User: The target is a ribosomal protein S18 acetylase RimI-like enzyme from Actinomycetospora: MTLAVAPPVVRAARPDDLPAVAVHMRGMLERELGGYDPRLHADVDDLARAYLASPGTRLFVCLAEGRDGPVVAGTASVRPGGPKPAYVPEWLAARYAGRRVGQICRVWVDPAHRRLGVGRMLATEAARWASAAGYDPVCLHTNAAVPGALAFWTGFPGAVLVHDARPDPWSTVHFEIDPAVSGA

The starting design is a 69-residue minibinder: LSKEVREFIGYQRKFADENAGNDPEIYKQMKKLLKELSNADPKDTAKLKRLQNELKKLYIEVIEIKEKQ

This is the structural model for those sequences.
């Protein structure tokens, strides 16, 4: 007898997903990402306001089969705007000034579901949606000190490193996504 | 101290010298914490993490003050 495991499902989050997404995100912050800070993570406190009620945003979830039903394997979100100008050099702030910039963020994959392509599926959907929503450029930044994070984005189709801020306090590396290459 | 902590100290010291001078109390606090971090036992990981987090909070505060100006 062969037991088939259903492939992970990536889709836009629904209101009913949000309690489980919040648990996932808080867990990621506590265990993997250096802890919660309300200046940086206020969206996690009210995902519905941040991602269902806010224009130009989108939250994607990846659901996988768990022993007791579907579990959140990962997230990705898109928000309008680029990095805060005060956190980047003047030339990068100027690059984004006056443009309809979209930012991919919260690409957080549960450790138990890594190496299954979850991150790539979520990032692909986020980049595709951001391009279709009219964002140009589509940017992101990642913490290079998080294991696997820099390698993931360096190897992501269409991702171009635009600024390495290290050794800033968060080991930040900035990318832009070319949607024609990423499969959007 | 690890290479990562030494680089963090160097970066934060330069940042404080270049950006925090307009708020003498924040600058003084950053310099005090950087001295403590530089002198901390490399094996006391809880203290190292706490001091780095305190410095990150001051970093954000300096950025927010500069944005208001």
């Amino acid at each position: 007898m062969t037991l088939a495991v259903a492939p992970p499902v990536v889709r836009a989050a629904r209101p009913d997903d949000l309690p489980a997404v919040a648990v996932h995100m808080r867990g990621m912050l506590e265990r993997e990402l250096g802890g919660y800070d309300p200046r940086l993570h206020a969206d996690v406190d009210d995902l519905a306001r941040a991602y269902l009620a806010s224009p130009g945003t989108r939250l994607f979830v990846c659901l996988a089969e768990g022993r007791d039903g579907p579990v959140v394997a990962g997230t990705a979100s898109v928000r309008p705007g680029g990095p805060k100008p005060a956190y980047v050099p003047e030339w990068l702030a100027a690059r984004y000034a006056g443009r309809r910039v979209g930012q991919i963020c919260r690409v957080w994959v549960d450790p138990a579901h890594r190496r299954l392509g979850v991150g790539r599926m979520l990032a692909t959907e986020a980049a595709r949606w951001a391009s279709a929503a009219g964002y140009d450029p589509v940017c992101l930044h990642t913490n290079a000190a998080v294991p696997g994070a820099l390698a993931f984005w360096t190897g992501f189709p269409g991702a171009v490193l635009v600024h390495d801020a290290r050794p800033d306090p968060w080991s930040t590396v900035h990318f832009e996504i070319d949607p024609a290459v990423s499969g959007a | 101290l690890s290479k990562e902590v030494r680089e963090f100290i160097g970066y934060q010291r330069k940042f404080a010298d270049e950006n925090a001078g307009n708020d003498p109390e924040i600058y003084k606090q950053m310099k005090k914490l950087l001295k403590e971090l530089s002198n901390a036992d490399p094996k006391d990981t809880a203290k190292l993490k706490r001091l780095q987090n305190e410095l990150k909070k001051l970093y954000i505060e300096v950025i927010e003050i500069k944005e208001k100006q």

Where do they meet?

Model: Binder helix 1 lies against a target loop at Pro167, Asp168 and Pro169. Binder helix 3 covers Pro169 and Trp170 of that loop, Arg39 in another loop, and the target's helical Ala86 and Tyr87. All structures and binding effects here are computed, not measured.

User: In helix 3, binder Tyr59 touches target Tyr87, Pro169 and Trp170, while binder Ile63 touches target Ala86 and Tyr87. Is p.Tyr59Gln + p.Ile63Val likely to strengthen binding?

Model: No, it probably weakens it greatly, so the start remains the working design. The mutant cannot be placed reliably on the target. Both edits remove nonpolar surface, which may cost packing, but their effects cannot be separated.

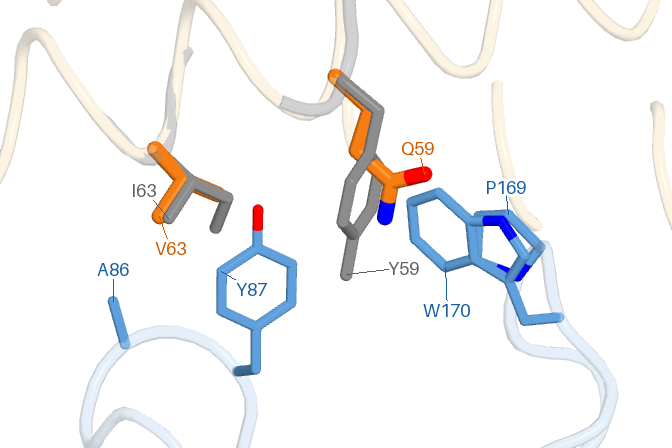
The p.Tyr59Gln + p.Ile63Val mutant is laid onto the earlier pose, with old side chains gray, new ones orange, and target Ala86, Tyr87, Pro169 and Trp170 blue. Only one of the repeated predictions is pictured each time, with dashes for its possible hydrogen bonds; the text goes by what most predictions agree on, which may be fewer bonds.

User: In helix 1, binder Glu7 rests on target Pro167, and binder Phe8 on target Pro169. Say whether p.Glu7Ser + p.Phe8Tyr raises binding.

Model: It doesn't; it lowers predicted binding. The new contacts are uncertain. An added hydroxyl may suit the nonpolar proline contact poorly, though either edit could be responsible.

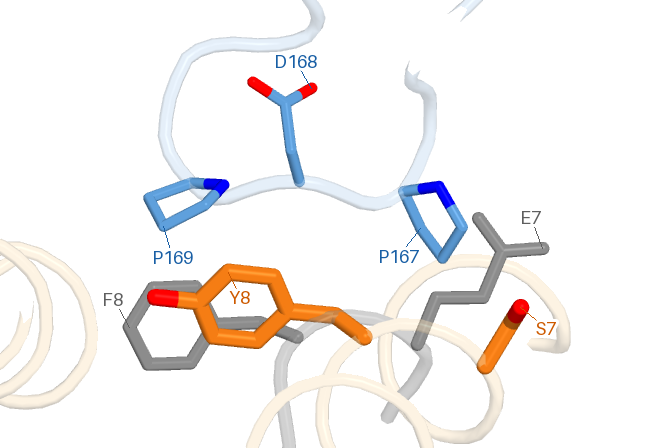
The edits p.Glu7Ser + p.Phe8Tyr appear with target Pro167, Asp168 and Pro169.

User: Binder Lys56, in helix 3, lies against target Pro169 and Trp170. For the p.Lys56Met mutant, which way does binding move, if at all?

Model: Downward: modelled binding deteriorates, and no dependable bound arrangement emerges. Methionine keeps much of lysine's length but lacks its charged tip, suggesting that nonpolar packing alone is insufficient here.

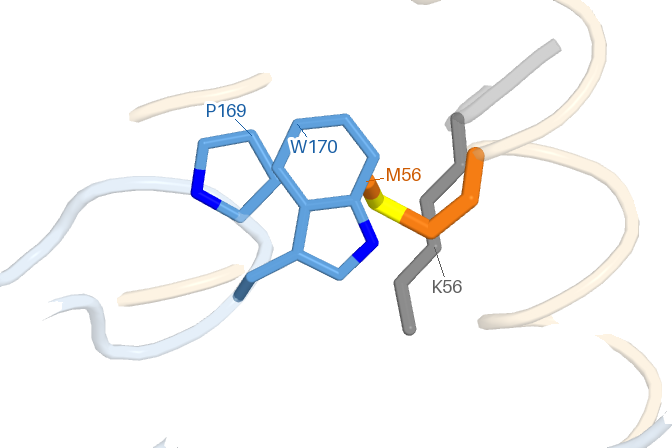
The edit p.Lys56Met is shown beside target Pro169 and Trp170.

User: Binder Glu61, in helix 3, has no consistent target contact. Consider p.Glu61Asp. Does it raise, lower or preserve binding?

Model: It raises predicted binding and joins the working design. Asp61 forms a salt bridge with target Arg39. The charge is unchanged, so the likely advantage is geometric: a shorter, less flexible side chain may hold the carboxylate where the arginine can meet it.

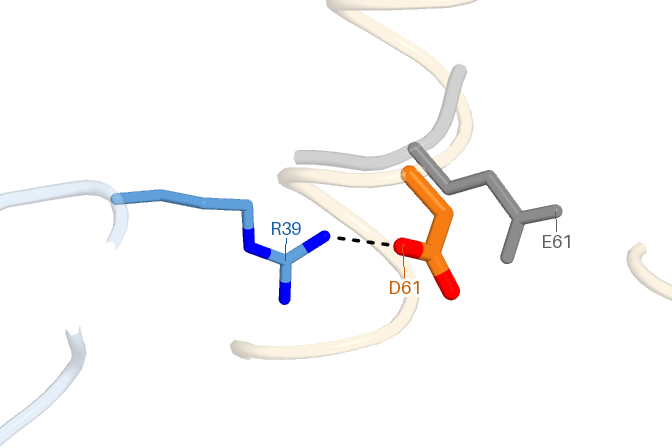
The edit p.Glu61Asp is shown with target Arg39.

User: Does p.Lys56Val, replacing the binder lysine against target Pro169 and Trp170, give better affinity than the working design has?

Model: No, its computed affinity is far poorer, and its contacts are unresolved. Valine is short, uncharged and branched near the backbone, so it probably sacrifices both reach and charge while fitting the helix less comfortably.

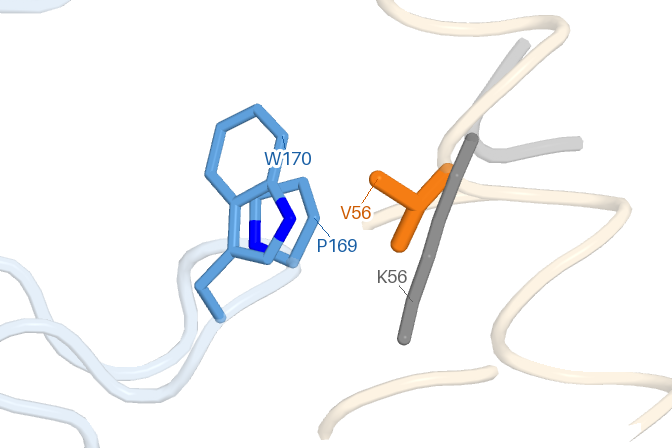
Target Pro169 and Trp170 are drawn around p.Lys56Val.

User: Binder Glu7 leans on target Pro167. Does p.Glu7Thr make this a better binder?

Model: No, it is predicted to be a much worse one, with no trustworthy placement on the target. Threonine's branch close to the backbone might be awkward beside the proline, but that is a tentative explanation.

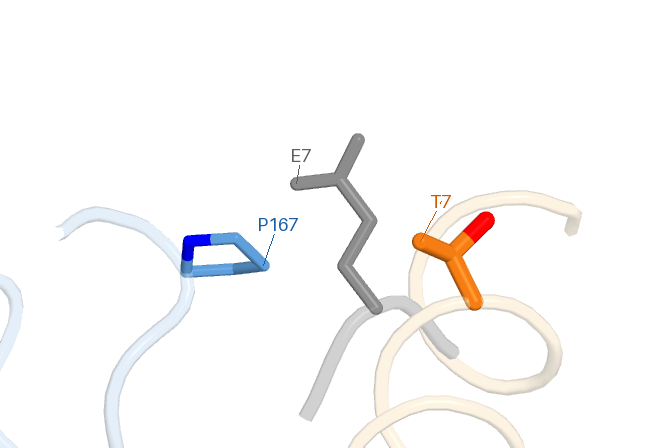
The p.Glu7Thr mutant is laid onto the earlier pose beside target Pro167.

User: Is p.Lys56Phe, at the binder's contact with target Pro169 and Trp170, likely to strengthen binding?

Model: No, it probably weakens it sharply. How this mutant would sit is unclear. Aromatic rings often pair well with proline and tryptophan, but this position seems to prefer a flexible chain with a positive end.

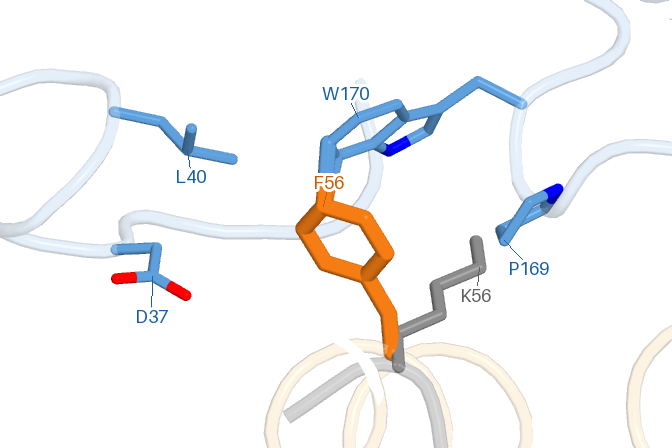
The edit p.Lys56Phe appears with target Asp37, Leu40, Pro169 and Trp170.

User: Binder Ile63 sits against target Ala86 and Tyr87. Say whether p.Ile63Met raises binding.

Model: It doesn't; predicted binding is about flat, and the working design keeps isoleucine. Met63 touches the same target residues, while binder Glu7 loses its contact with target Pro167. The patch under position 63 apparently accepts either of these similarly sized nonpolar side chains.

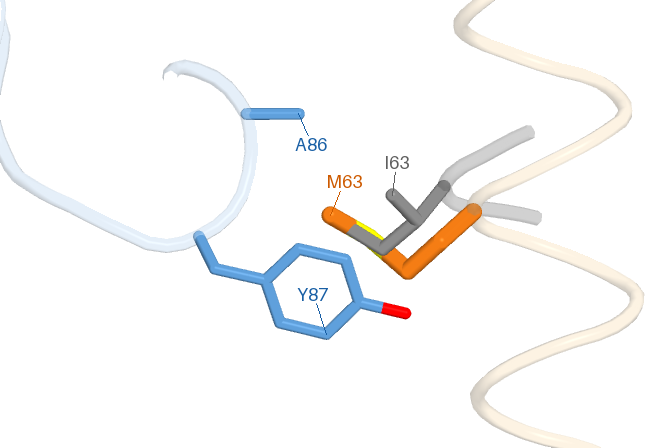
The edit p.Ile63Met is shown with target Ala86 and Tyr87.

User: The working design still has Glu7 against target Pro167. For the p.Glu7Phe mutant, indicate the direction of any change in binding.

Model: Downward: computed binding deteriorates greatly. Phe7 still rests on target Pro167, so the contacts do not explain the loss. The ring may be too bulky for a comfortable fit.

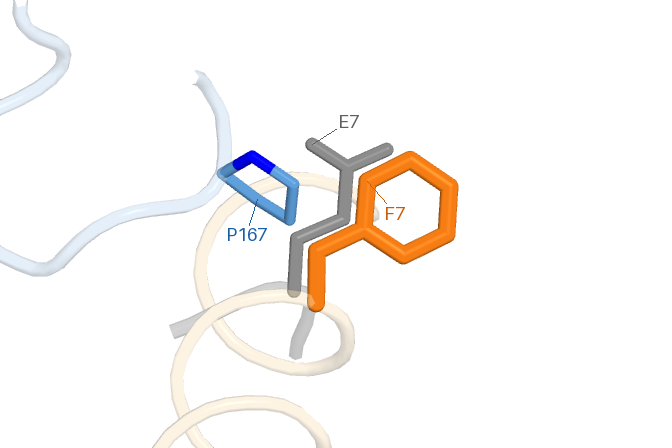
Target Pro167 is drawn beside p.Glu7Phe.

User: Binder Ile60, in helix 3, nestles among target Arg39, Leu40 and Trp170. Does p.Ile60Trp raise, lower or preserve binding?

Model: It lowers predicted binding substantially, leaving no clear bound position. Isoleucine spans two target loops here, and the much larger indole probably cannot fit the same space.

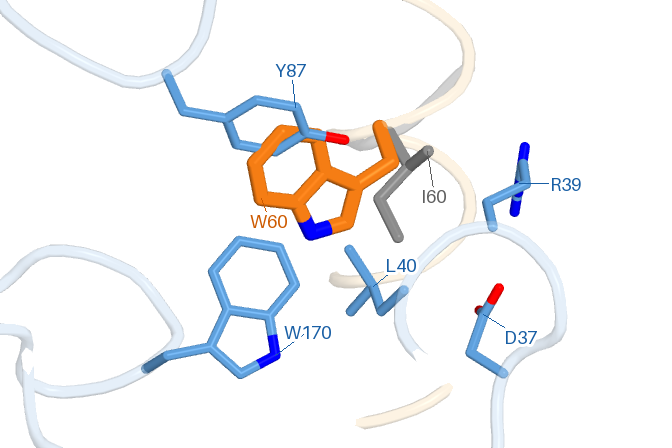
The p.Ile60Trp mutant is laid onto the earlier pose among target Asp37, Arg39, Leu40, Tyr87 and Trp170.

User: Binder Lys56 contacts target Pro169 and Trp170. Does p.Lys56Arg give better affinity than the working design has?

Model: Yes, far better predicted affinity, and the edit is carried forward alongside Asp61. Arg56 keeps the contact with target Trp170 and donates a hydrogen bond to the backbone of target Pro169. Arginine preserves the positive charge, and its longer reach and broad guanidinium group probably give it better access to that carbonyl.

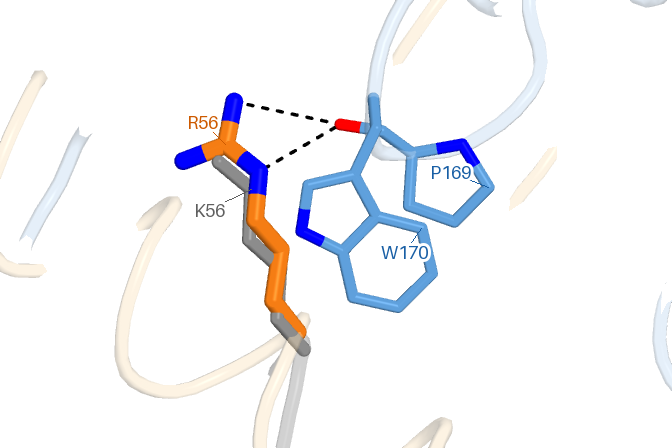
The edit p.Lys56Arg appears beside target Pro169 and Trp170.

User: Binder Arg56 now engages target Pro169 and Trp170, and binder Ile63 touches target Tyr87. Does p.Arg56Phe + p.Ile63Tyr make this a better binder?

Model: No, it is expected to be far worse, and its contacts cannot be assigned. Phenylalanine cannot make arginine's hydrogen bond and is unfavorable at 56 on its own. That could explain the drop, leaving the effect of Tyr63 unknown.

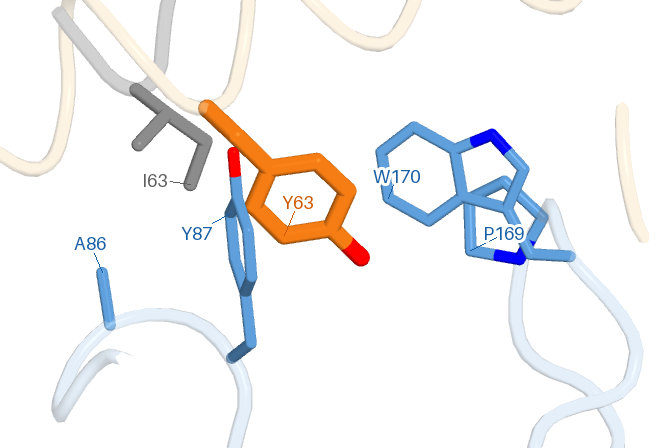
The edit p.Ile63Tyr is shown with target Ala86, Tyr87, Pro169 and Trp170.

User: Binder Glu7 touches target Pro167, while binder Leu48, in helix 3, makes no lasting target contact. Is p.Glu7Gly + p.Leu48Ile likely to strengthen binding?

Model: Yes, the prediction improves, and both edits enter the working design. Gly7 only grazes target Pro167, and Ile48 likewise lacks a lasting contact, so no new interaction at either position explains the gain. Less bulk at 7 might let helix 1 settle against the loop, but neither edit can be credited alone.

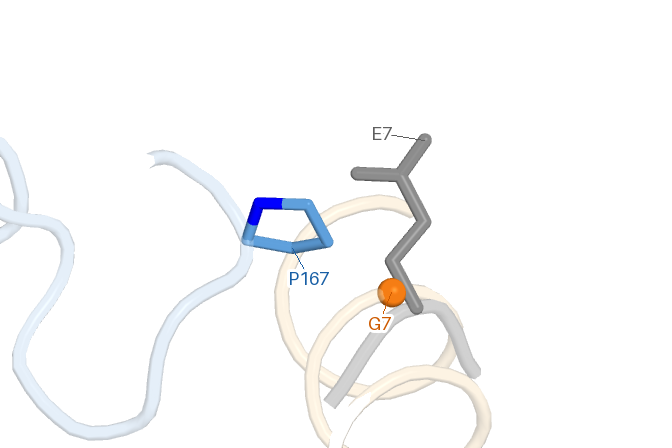
The edit p.Glu7Gly is shown beside target Pro167.

User: Binder Arg56 hydrogen-bonds to the target's Pro169 backbone and lies against its Trp170. Say whether p.Arg56Met raises binding.

Model: It doesn't; it lowers modelled binding steeply, and the mutant's placement is uncertain. Methionine offers neither the charge nor the hydrogen-bond donor, which probably accounts for the loss.

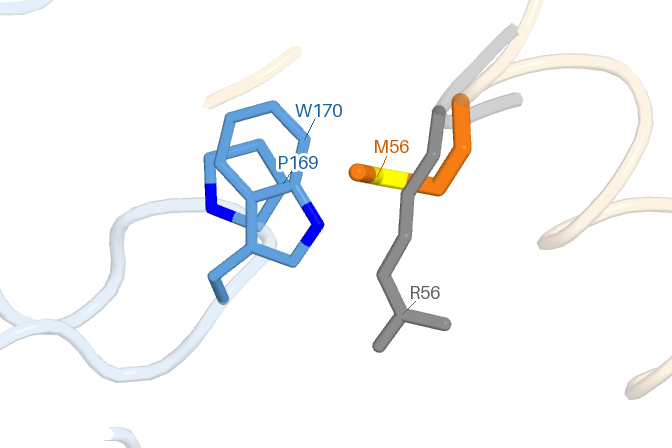
Target Pro169 and Trp170 are drawn with p.Arg56Met.

User: Binder Lys57, in helix 3, just brushes target Asp37 and Arg39. For the p.Lys57Asn mutant, which way does binding move, if at all?

Model: Downward: predicted binding deteriorates, so Lys57 stays. Asn57 gains a backbone hydrogen bond with target Arg39, and binder Glu64 trades packing against that arginine for a salt bridge. These contacts do not explain the decline, although losing a positive charge near target Asp37 might contribute.

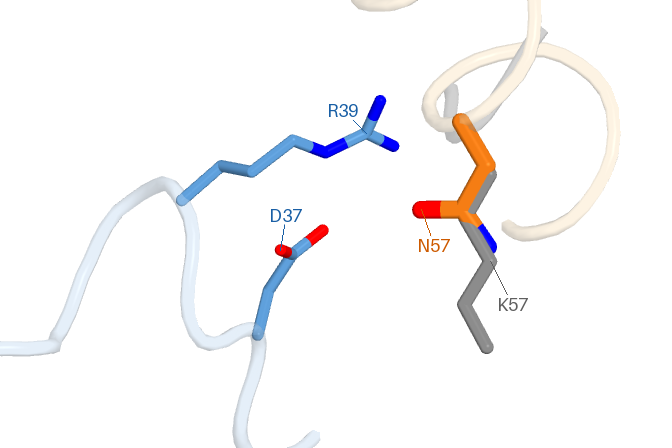
The edit p.Lys57Asn appears with target Asp37 and Arg39.

User: Which design comes out best overall?

Model: The one carrying p.Glu7Gly + p.Leu48Ile + p.Lys56Arg + p.Glu61Asp, which has a confidently modelled interface and is predicted to bind far better than the start: LSKEVRGFIGYQRKFADENAGNDPEIYKQMKKLLKELSNADPKDTAKIKRLQNELRKLYIDVIEIKEKQ

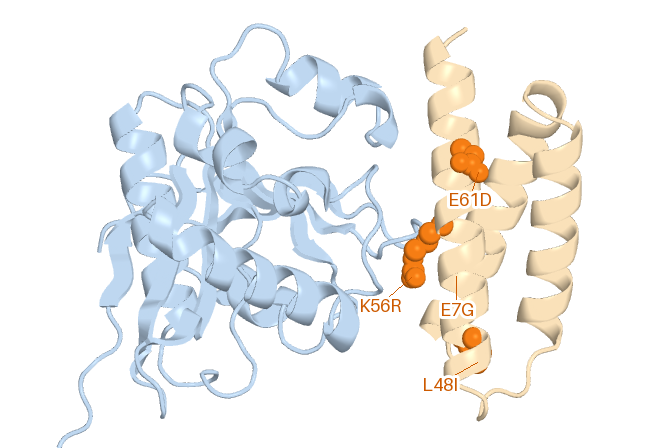
The whole final complex shows the target in pale blue and the binder in pale orange, with side chains that differ from the start as orange spheres.

User: What does this target want from a binder?

Model: The predictions favor aromatic cover for the target loop from Pro167 to Trp170, supplied by binder Phe8, Tyr11 and Tyr59, although no mutant isolates their contributions. They also favor medium-sized nonpolar side chains on helix 3: Ile60 against target Arg39, Leu40 and Trp170, and isoleucine or methionine at 63 against target Tyr87.

The clearest polar preferences are arginine at binder position 56, reaching the target's Pro169 backbone, and aspartate at 61, pairing with target Arg39. Around them, binder Asn53 hydrogen-bonds to the backbone of target Gly34, while binder Glu64 and Glu67 rest on target Arg39 and Ala86, respectively. Glycine at 7 is favored in combination with isoleucine at 48.

On the binder, the predictions argue against nonpolar residues at 56, tryptophan at 60, threonine or phenylalanine at 7, asparagine at 57, pairing Ser7 with Tyr8, and shrinking 59 and 63 together.